# Tuning a nanobody against the ribonuclease P protein

The target is the protein component of ribonuclease P from Blochmannia.

Target sequence: MNRKFLPKRARLLNLNEFIFVFQKPERVKTTGITLFSRSNRLGYPRIGLAISKKYVKYAHERNRIKRHIRETFRTCQHNLLAKDFVLTIRSKEIIYYKNKTLIQELEKLWYHHLC

Starting nanobody: EVQLVESGGGLVQPGGSLRLSCAASGFTISSYDMSWVRQAPGKGLEWIGRISTGGGTDYNPSLESLVTISRDNSKNTLYLQMNSLRAEDTATYYCARMVLEDDYGIVDVDIYWGQGTTVTVSS

Predicted complex (target, then binder):
């Protein structure tokens, strides 16, 4: 699998871009993960995170989850709808997922938004 | 420990006004961008507006004429003034602290939410 760095244009970079999604979001859920999305006018998808330290306390667990989110998004981004995405975590359950299970759950969210 | 406690909700008649408060503890409110959001029954979250660290405000365009966000730094308290209230403004209202983190090549917003205060607009 080609492990490229997620380019800056594919990332939400400031609070206004996050707020744009939260103003009129569509939502898709798996256990412990809610993916907010809103159509953009850029022609390509972008991603930001809202991983609550209340539910994912330790930095190494947040970083593990962030890596899998970034990699699964990067892998499928060229097939996703042109939406701005915010992935939220509001459950402690996700920290107990093994990497394979976490990747499968993330892929379900992305597959919902394929072109 | 970061804590946000909203208050001032209740029953109000259409056309009325209401001021909500958000008391912050565990941090200095003026050091962070702070937002008000709401959730009507059966609906998703709707962002109302934000006050920046410098005191500048930014509002959801659909609500801009009806709401004003302010803070009192001496009381460490955020306010939401709402005017000309309508039945569709019935919701639970939350304040939130938002902080950006840009680690590992992806931006994460750390959001601390209050417990919410409920506003019911009914005749």
């Amino acid at each position: 699998m080609n492990r490229k760095f997620l380019p800056k244009r594919a990332r939400l970079l400031n609070l206004n871009e996050f707020i744009f999604v939260f103003q009129k979001p569509e939502r898709v859920k798996t256990t412990g993960i809610t993916l907010f999305s809103r159509s953009n006018r850029l022609g390509y998808p972008r991603i930001g995170l809202a991983i609550s330290k209340k539910y994912v306390k330790y930095a190494h667990e947040r970083n593990r989850i962030k890596r899998h989110i970034r990699e699964t998004f990067r892998t499928c981004q060229h097939n996703l709808l042109a939406k701005d995405f915010v992935l939220t975590i509001r459950s402690k359950e996700i920290i107990y997922y093994k990497n394979k299970t976490l990747i499968q759950e993330l892929e379900k969210l992305w597959y919902h938004h394929l072109c | 420990e970061v804590q946000l406690v909203e208050s001032g909700g209740g029953l109000v008649q259409p056309g009325g006004s209401l001021r909500l408060s958000c008391a912050a503890s565990g941090f200095t409110i003026s050091s962070y961008d702070m937002s008000w959001v709401r959730q009507a029954p059966g609906k998703g979250l709707e962002w109302i507006g934000r006050i920046s660290t410098g005191g500048g405000t930014d509002y959801n365009p659909s609500l801009e004429s009806l709401v004003t966000i302010s803070r009192d730094n001496s009381k460490n308290t955020l306010y939401l003034q709402m005017n000309s209230l309508r039945a569709e403004d019935t919701a639970t209202y939350y304040c939130a602290r938002m902080v950006l983190e840009d680690d590992y090549g992806i931006v994460d917003v750390d959001i601390y939410w209050g417990q919410g205060t409920t506003v019911t607009v009914s005749s």

Every structure and binding outcome described here comes from computation, and none has been measured.

## Round 1: V109I

Problem: What does a slightly larger side chain, V109I, do in the binder's CDR3 loop?

Solution: Predicted affinity holds steady, so the starting design remains the template, the best design so far. Like valine, isoleucine rests against target Phe18 and hydrogen bonds backbone to backbone with Leu49, though it loses touch with Ala50.

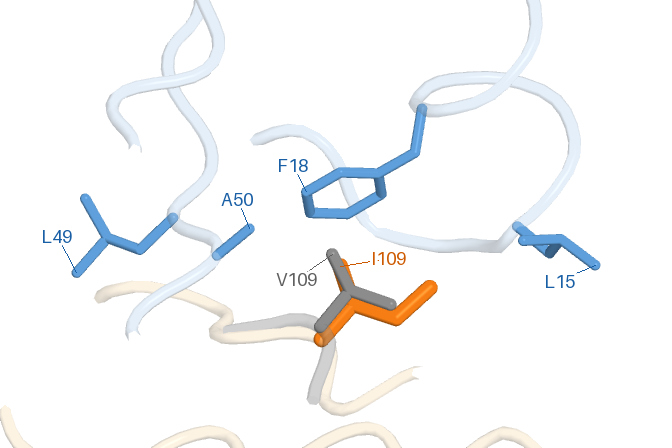
V109I near target Phe18, Leu49 and Ala50, with the old side chain gray, the new one orange and target residues blue. Only one of the repeated predictions is pictured each time, with dashes for its possible hydrogen bonds; some don't hold up in repeat predictions, and the text doesn't count them.

## Round 2: D110E

Problem: Does the length of a CDR3 acid matter in D110E?

Solution: There is little change in predicted affinity, and the template stays. Both acids lie against target Lys53 and form a salt bridge with it, so either length appears to serve.

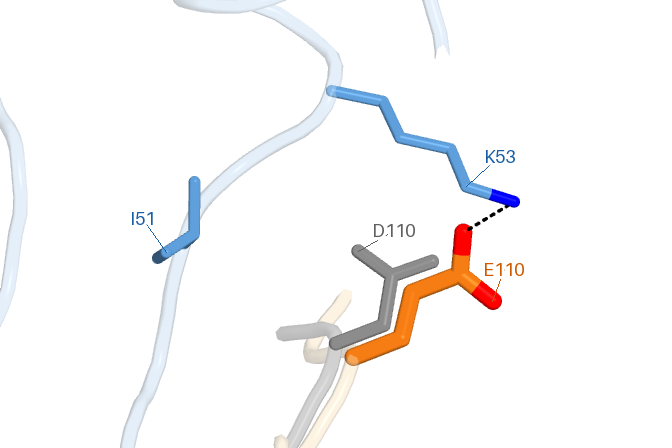
D110E beside target Ile51 and Lys53.

## Round 3: R50Y, L100Q, D108I

Problem: What happens when R50Y in CDR2 joins L100Q and D108I in CDR3?

Solution: Predicted affinity falls sharply, and the set is dropped. The variant has no reliable modelled position on the target. In the template, binder Arg50 hydrogen bonds to target Asn16, binder Leu100 covers target Asn14, Leu15 and Phe18, and binder Asp108 pairs with the charge of target Lys66. Disrupting any of these could be responsible.

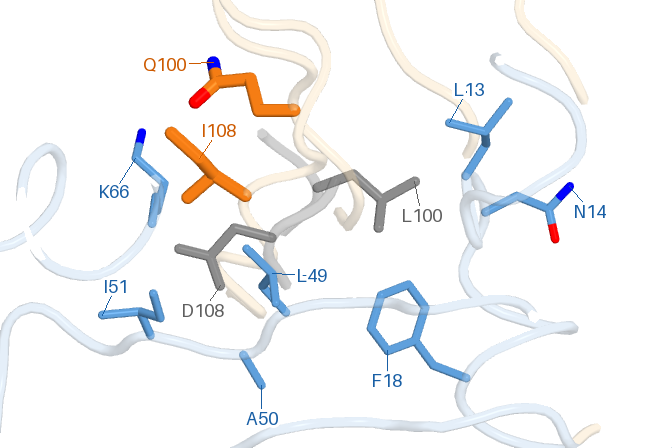
D108I and L100Q with target Asn14, Phe18, Leu49 and Lys66.

## Round 4: I106F

Problem: How does an aromatic ring fare in the middle of CDR3, with I106F?

Solution: Predicted affinity falls, so isoleucine stays. Phenylalanine keeps target Leu49 and reaches Leu6, Lys66 and Arg70, but gives up Ile47. Other binder residues lose contacts with target Leu15, Phe18 and Ile19, suggesting that the ring fits only by shifting the rest of the interface.

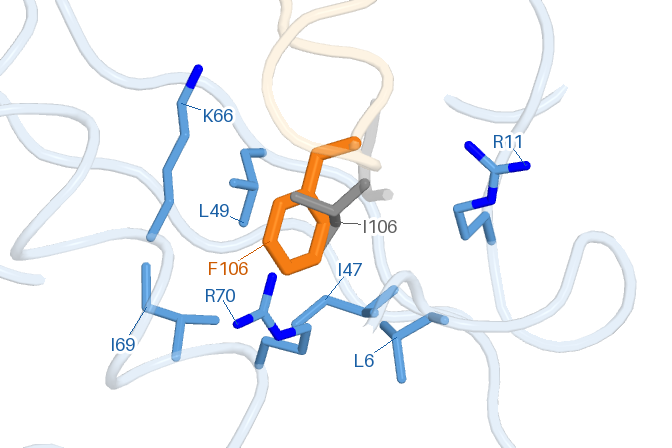
I106F among target Leu6, Ile47, Leu49, Lys66 and Arg70.

## Round 5: D110F

Problem: What follows when D110F exchanges a CDR3 acid for a ring?

Solution: A steep fall in predicted affinity rules it out. The complex cannot be modelled with confidence. Since glutamate is tolerated here, the likely costs are the lost salt bridge to target Lys53 and the added hydrophobic bulk.

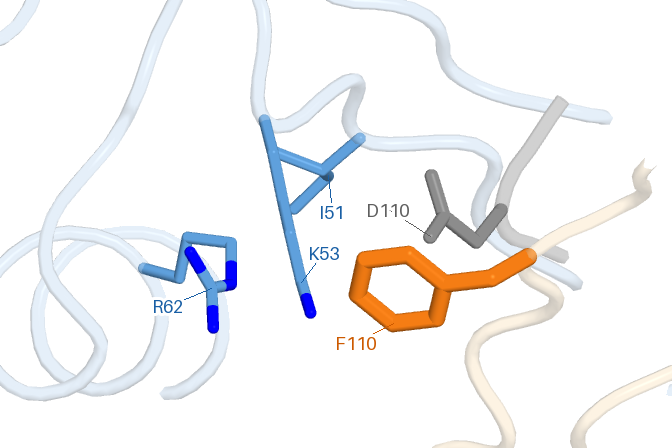
D110F near target Ile51, Lys53 and Arg62.

## Round 6: V109S

Problem: How does a small polar side chain, V109S, compare with valine?

Solution: Predicted affinity falls a long way, and valine is retained. No dependable binding arrangement emerges. Valine and isoleucine both offer target Phe18 a nonpolar surface, which serine probably cannot supply.

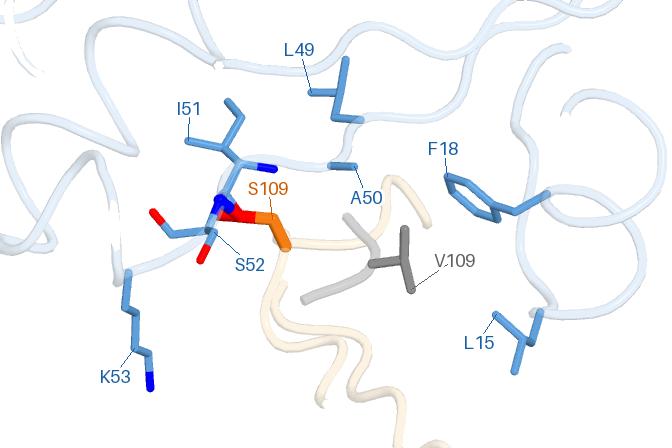
V109S with target Leu15, Phe18, Leu49 and Ala50.

## Round 7: D102Q

Problem: What is the effect of removing a CDR3 charge with D102Q?

Solution: Predicted affinity stays level, leaving the template unchanged. The salt bridge to target Arg11 disappears, and glutamine finds no lasting partner. Binder Tyr104 also loses hydrogen bonds, while binder Ile106 gains contact with target Leu6, Gly48 and Arg70. The bridge seems either dispensable or offset by that packing.

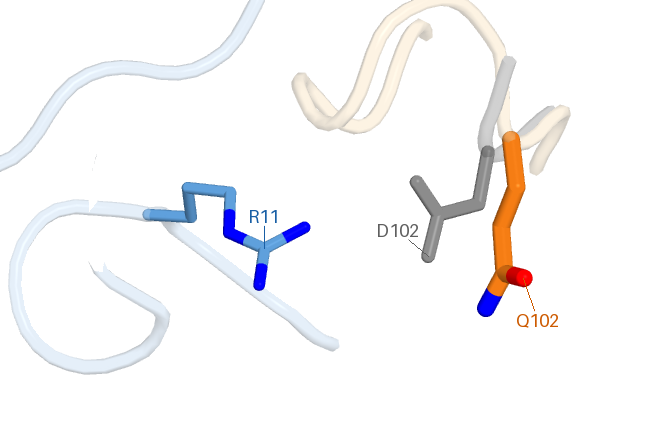
D102Q beside target Arg11.

## Round 8: G105W

Problem: What happens when G105W turns the smallest residue in CDR3 into the largest?

Solution: Predicted affinity falls heavily, so glycine stays. Its backbone hydrogen bonds to target Arg11, whereas the variant cannot be placed reliably. Tryptophan may lack room, or the loop may need a bend that glycine makes easily.

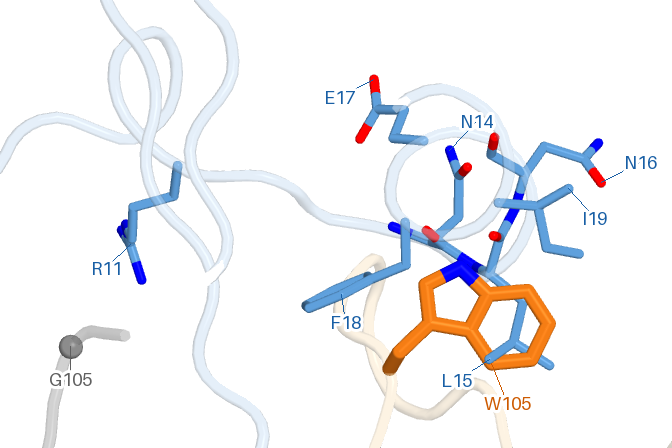
G105W laid onto the earlier design's pose, with target Arg11, Asn14, Leu15 and Phe18.

## Round 9: L100I

Problem: Does moving a side-chain branch in CDR3, L100I, make a difference?

Solution: Predicted affinity is essentially unchanged, and the template keeps leucine. Both isomers touch target Asn14, Leu15 and Phe18, so this patch appears indifferent to where the branch sits.

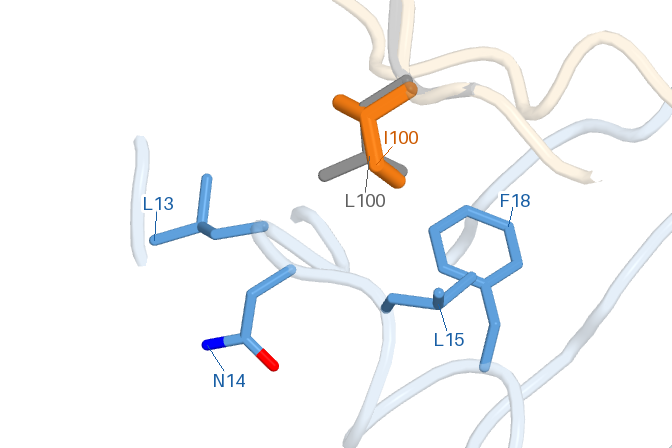
L100I against target Asn14, Leu15 and Phe18.

## Round 10: I111S

Problem: What does I111S do near the end of CDR3?

Solution: It brings a large fall in predicted affinity and is discarded. Isoleucine leans on target Phe22, and the serine variant yields no trustworthy complex. Losing hydrophobic surface is a plausible cause, as in round 6.

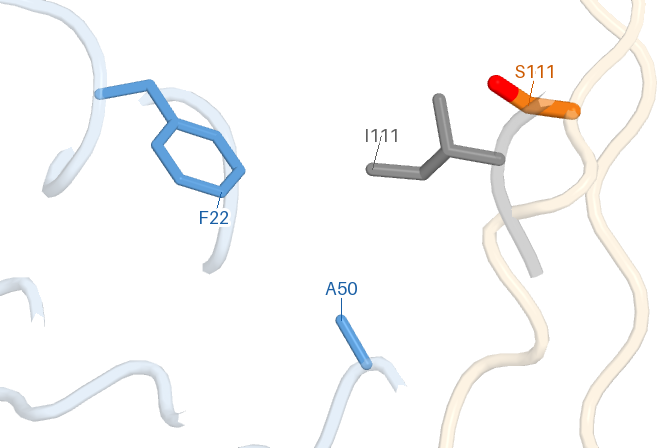
I111S near target Phe22 and Ala50.

## Round 11: D33L, L100I, D102P

Problem: How does D33L in CDR1 combine with L100I and D102P in CDR3?

Solution: Predicted affinity falls steeply, and none is kept. The binding mode becomes uncertain. L100I alone is neutral, which casts suspicion on replacing binder Asp33, a neighbour of target Leu15, or on proline constraining the loop. This round cannot separate them.

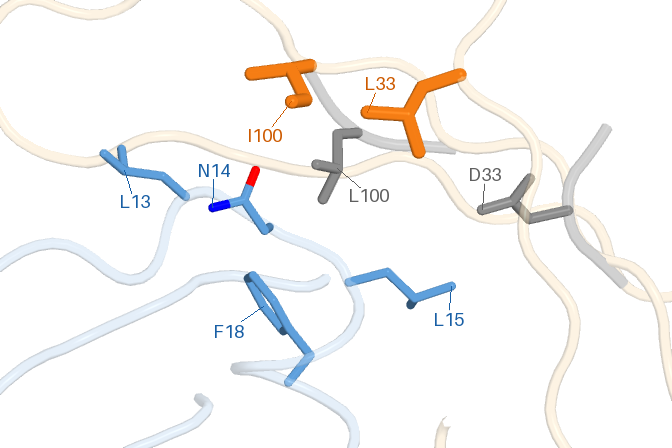
L100I and D33L with target Asn14, Leu15 and Phe18.

## Round 12: D108N

Problem: What happens when D108N turns a CDR3 acid into its amide?

Solution: Predicted affinity rises, and this design becomes the template. Asparagine gives up the salt bridge to target Lys66 but still touches that residue and Leu49. It keeps the hydrogen bond to the backbone of target Ile51, now packs against that residue too, and also bonds to the Ala50 backbone. An amide can both donate and accept hydrogen bonds, which may suit this stretch of backbone better than a charge does.

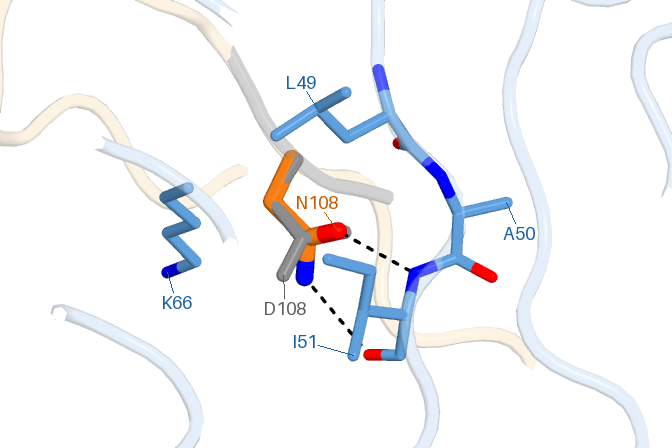
D108N among target Leu49, Ala50, Ile51 and Lys66.

## Round 13: L100Y

Problem: How does a ring bearing a hydroxyl, L100Y, fare in CDR3?

Solution: Predicted affinity rises again, so L100Y joins D108N in the template. Leucine's packing against target Asn14, Leu15 and Phe18 gives way to a hydrogen bond with the Leu15 backbone. The binder's framework also engages further: its Val37 and Leu45 meet target Ile19, and its Trp47 meets target Leu15. The gain may come from the bond, the broader packing or both.

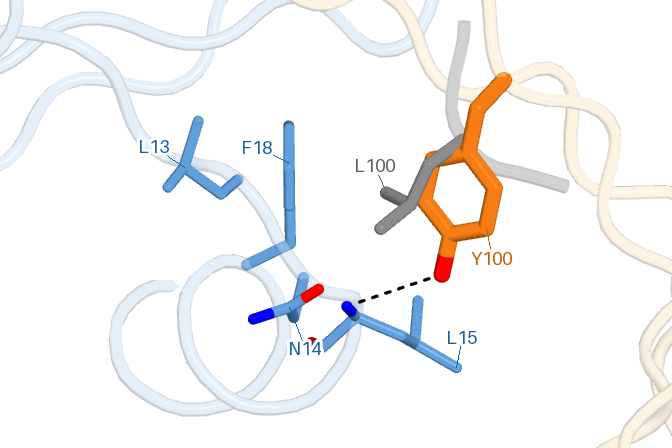
L100Y beside target Asn14, Leu15 and Phe18.

## Round 14: Y100K, I106M, N108F

Problem: What do the CDR3 substitutions Y100K, I106M and N108F do together?

Solution: Predicted affinity falls sharply, and the template stands. Lysine bonds to the backbone of target Leu13 instead of Leu15, methionine loses target Ile47 and Ile69, and phenylalanine lacks asparagine's hydrogen bond to target Ile51. Backbone pairing shifts too: binder Val107 releases target Leu49, while binder Val109 bonds to target Ile51. The loop may be seated less well, but no single substitution can be blamed.

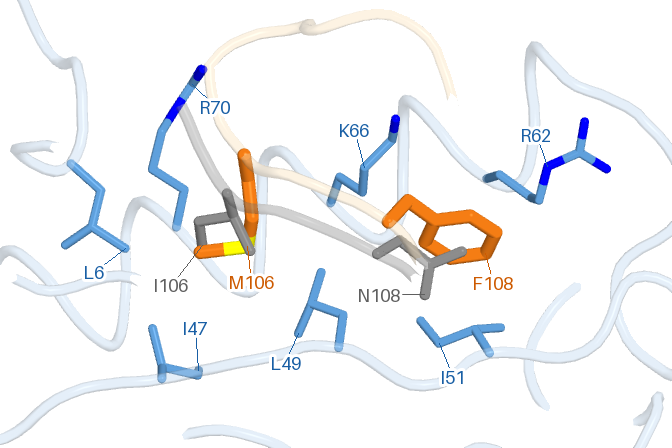
I106M and N108F with target Ile47, Leu49, Ile51 and Lys66.

## Round 15: V109L

Problem: How does the longer reach of V109L affect CDR3?

Solution: Predicted affinity falls, so the template keeps valine. Leucine retains target Phe18 and the backbone bond to Leu49, and trades Ala50 for Leu15. Binder Val37, Trp47 and Ile106 lose contact with target Ile19, Asn16 and Leu6, respectively. In this template, accommodating leucine seems to loosen packing elsewhere.

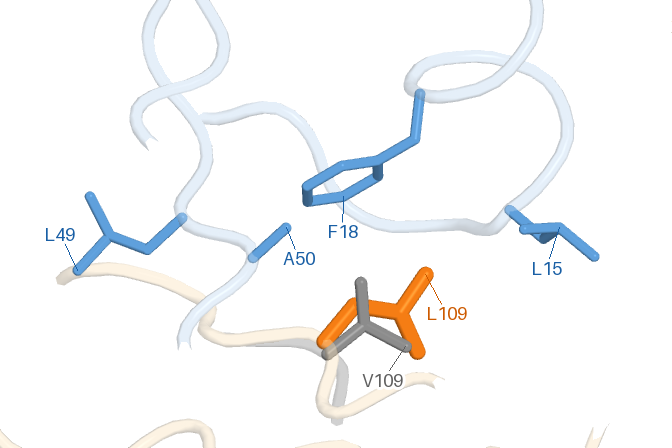
V109L among target Leu15, Phe18, Leu49 and Ala50.

## Round 16: Y104D

Problem: What does Y104D do by placing a CDR3 acid near target Lys66 and Arg70?

Solution: The result is a large fall in predicted affinity, and tyrosine stays. The binder's backbone still hydrogen bonds to target Arg70, but packing against target Asn63 is lost and no salt bridge appears. The ring apparently offers more here than a complementary charge.

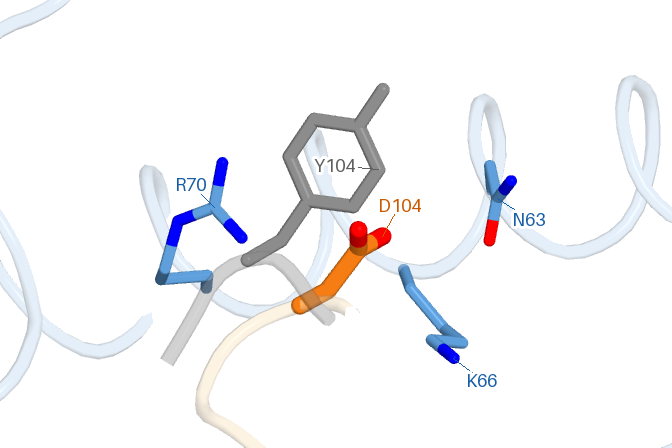
Y104D near target Asn63, Lys66 and Arg70.

## Round 17: D33E, M98V, V109L

Problem: What comes of combining D33E in CDR1 with M98V and V109L in CDR3?

Solution: Predicted affinity rises strongly, and all three enter the template. Neither acid at position 33 holds a steady target contact, and valine touches target Leu15 as methionine did. Binder Leu109 now reaches target Leu15 while keeping Phe18 and Ala50. Elsewhere, binder Tyr100 gains target Asn14 and the backbone of binder Glu101 bonds to target Lys66, although binder Asp110 loses hydrogen bonds to target Ser52 and Lys53.

V109L alone lowers predicted affinity, so context matters. Perhaps a shorter residue at 98 makes room for leucine around target Leu15, but neither M98V nor D33E is tested alone.

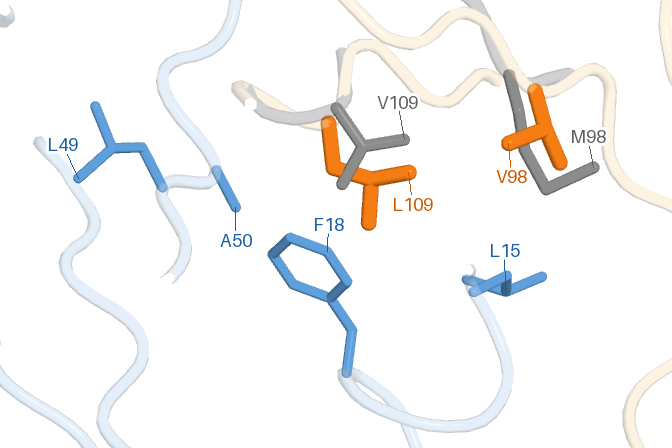
V109L and M98V with target Leu15, Phe18, Leu49 and Ala50.

## Round 18: V98L, I106R, L109I

Problem: How does CDR3 respond to V98L, I106R and L109I together?

Solution: Predicted affinity falls far, and the set is rejected. No convincing complex is predicted. Arginine would put a positive charge where isoleucine meets target Leu6, Ile47 and Leu49, close to the positive Lys66 and Arg70. That makes it a likely culprit, though the other substitutions could also disturb packing around target Leu15.

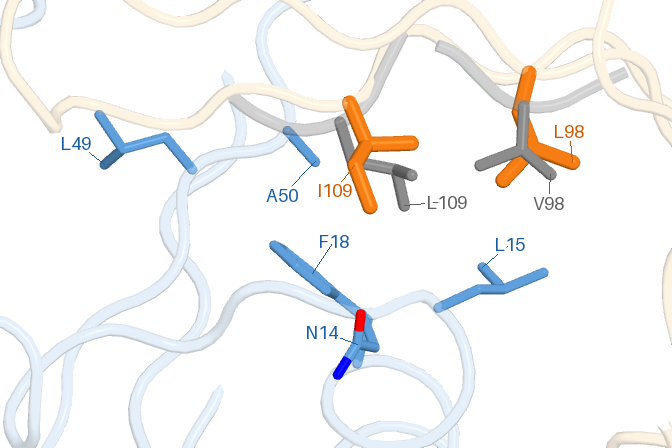
L109I and V98L near target Leu15, Phe18, Leu49 and Ala50.

## The final design

The best design comes from round 17. It carries D33E, M98V, L100Y, D108N and V109L, has a confidently modelled interface, and far exceeds the starting nanobody in predicted affinity.

Final sequence: EVQLVESGGGLVQPGGSLRLSCAASGFTISSYEMSWVRQAPGKGLEWIGRISTGGGTDYNPSLESLVTISRDNSKNTLYLQMNSLRAEDTATYYCARVVYEDDYGIVNLDIYWGQGTTVTVSS

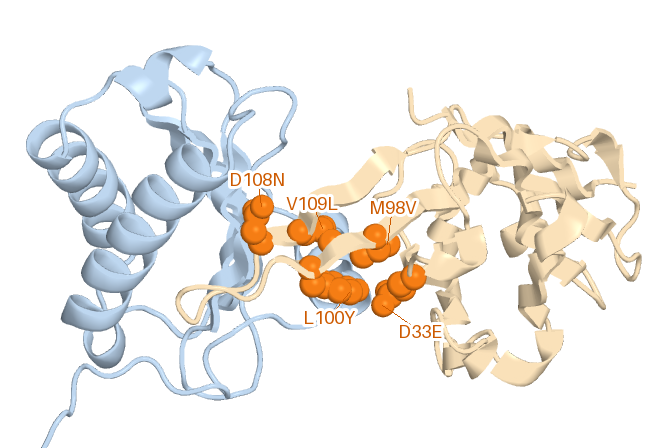
The whole final complex, with the target pale blue, the binder pale orange and side chains that differ from the start as orange spheres.

## What this target wants from a binder

The predictions favor a CDR3 that runs along the target's strand, with binder residues 107 and 109 pairing backbone to backbone with target Leu49. Aliphatic side chains at binder positions 106, 107, 109 and 111 cover a hydrophobic surface that includes target Leu15, Phe18, Ile47 and Leu49. The binder's framework residues Val37, Leu45 and Trp47 extend that cover to target Ile19.

Around this core, the favored binder has tyrosine at 100 and asparagine at 108 to hydrogen bond with the target's backbone. It keeps tyrosine at 104 against target Asn63, glycine at 105, and an acid at 110 for target Lys53. Leucine at 109 is favored only in the company of Val98 and Glu33.

The predictions argue against serine at 109 or 111, phenylalanine at 106 or 110, tryptophan at 105 and aspartate at 104. Although the site is rich in positive residues, they give no general reward for negative charge: the binder's acid at 102 is dispensable, and a neutral amide is preferred at 108.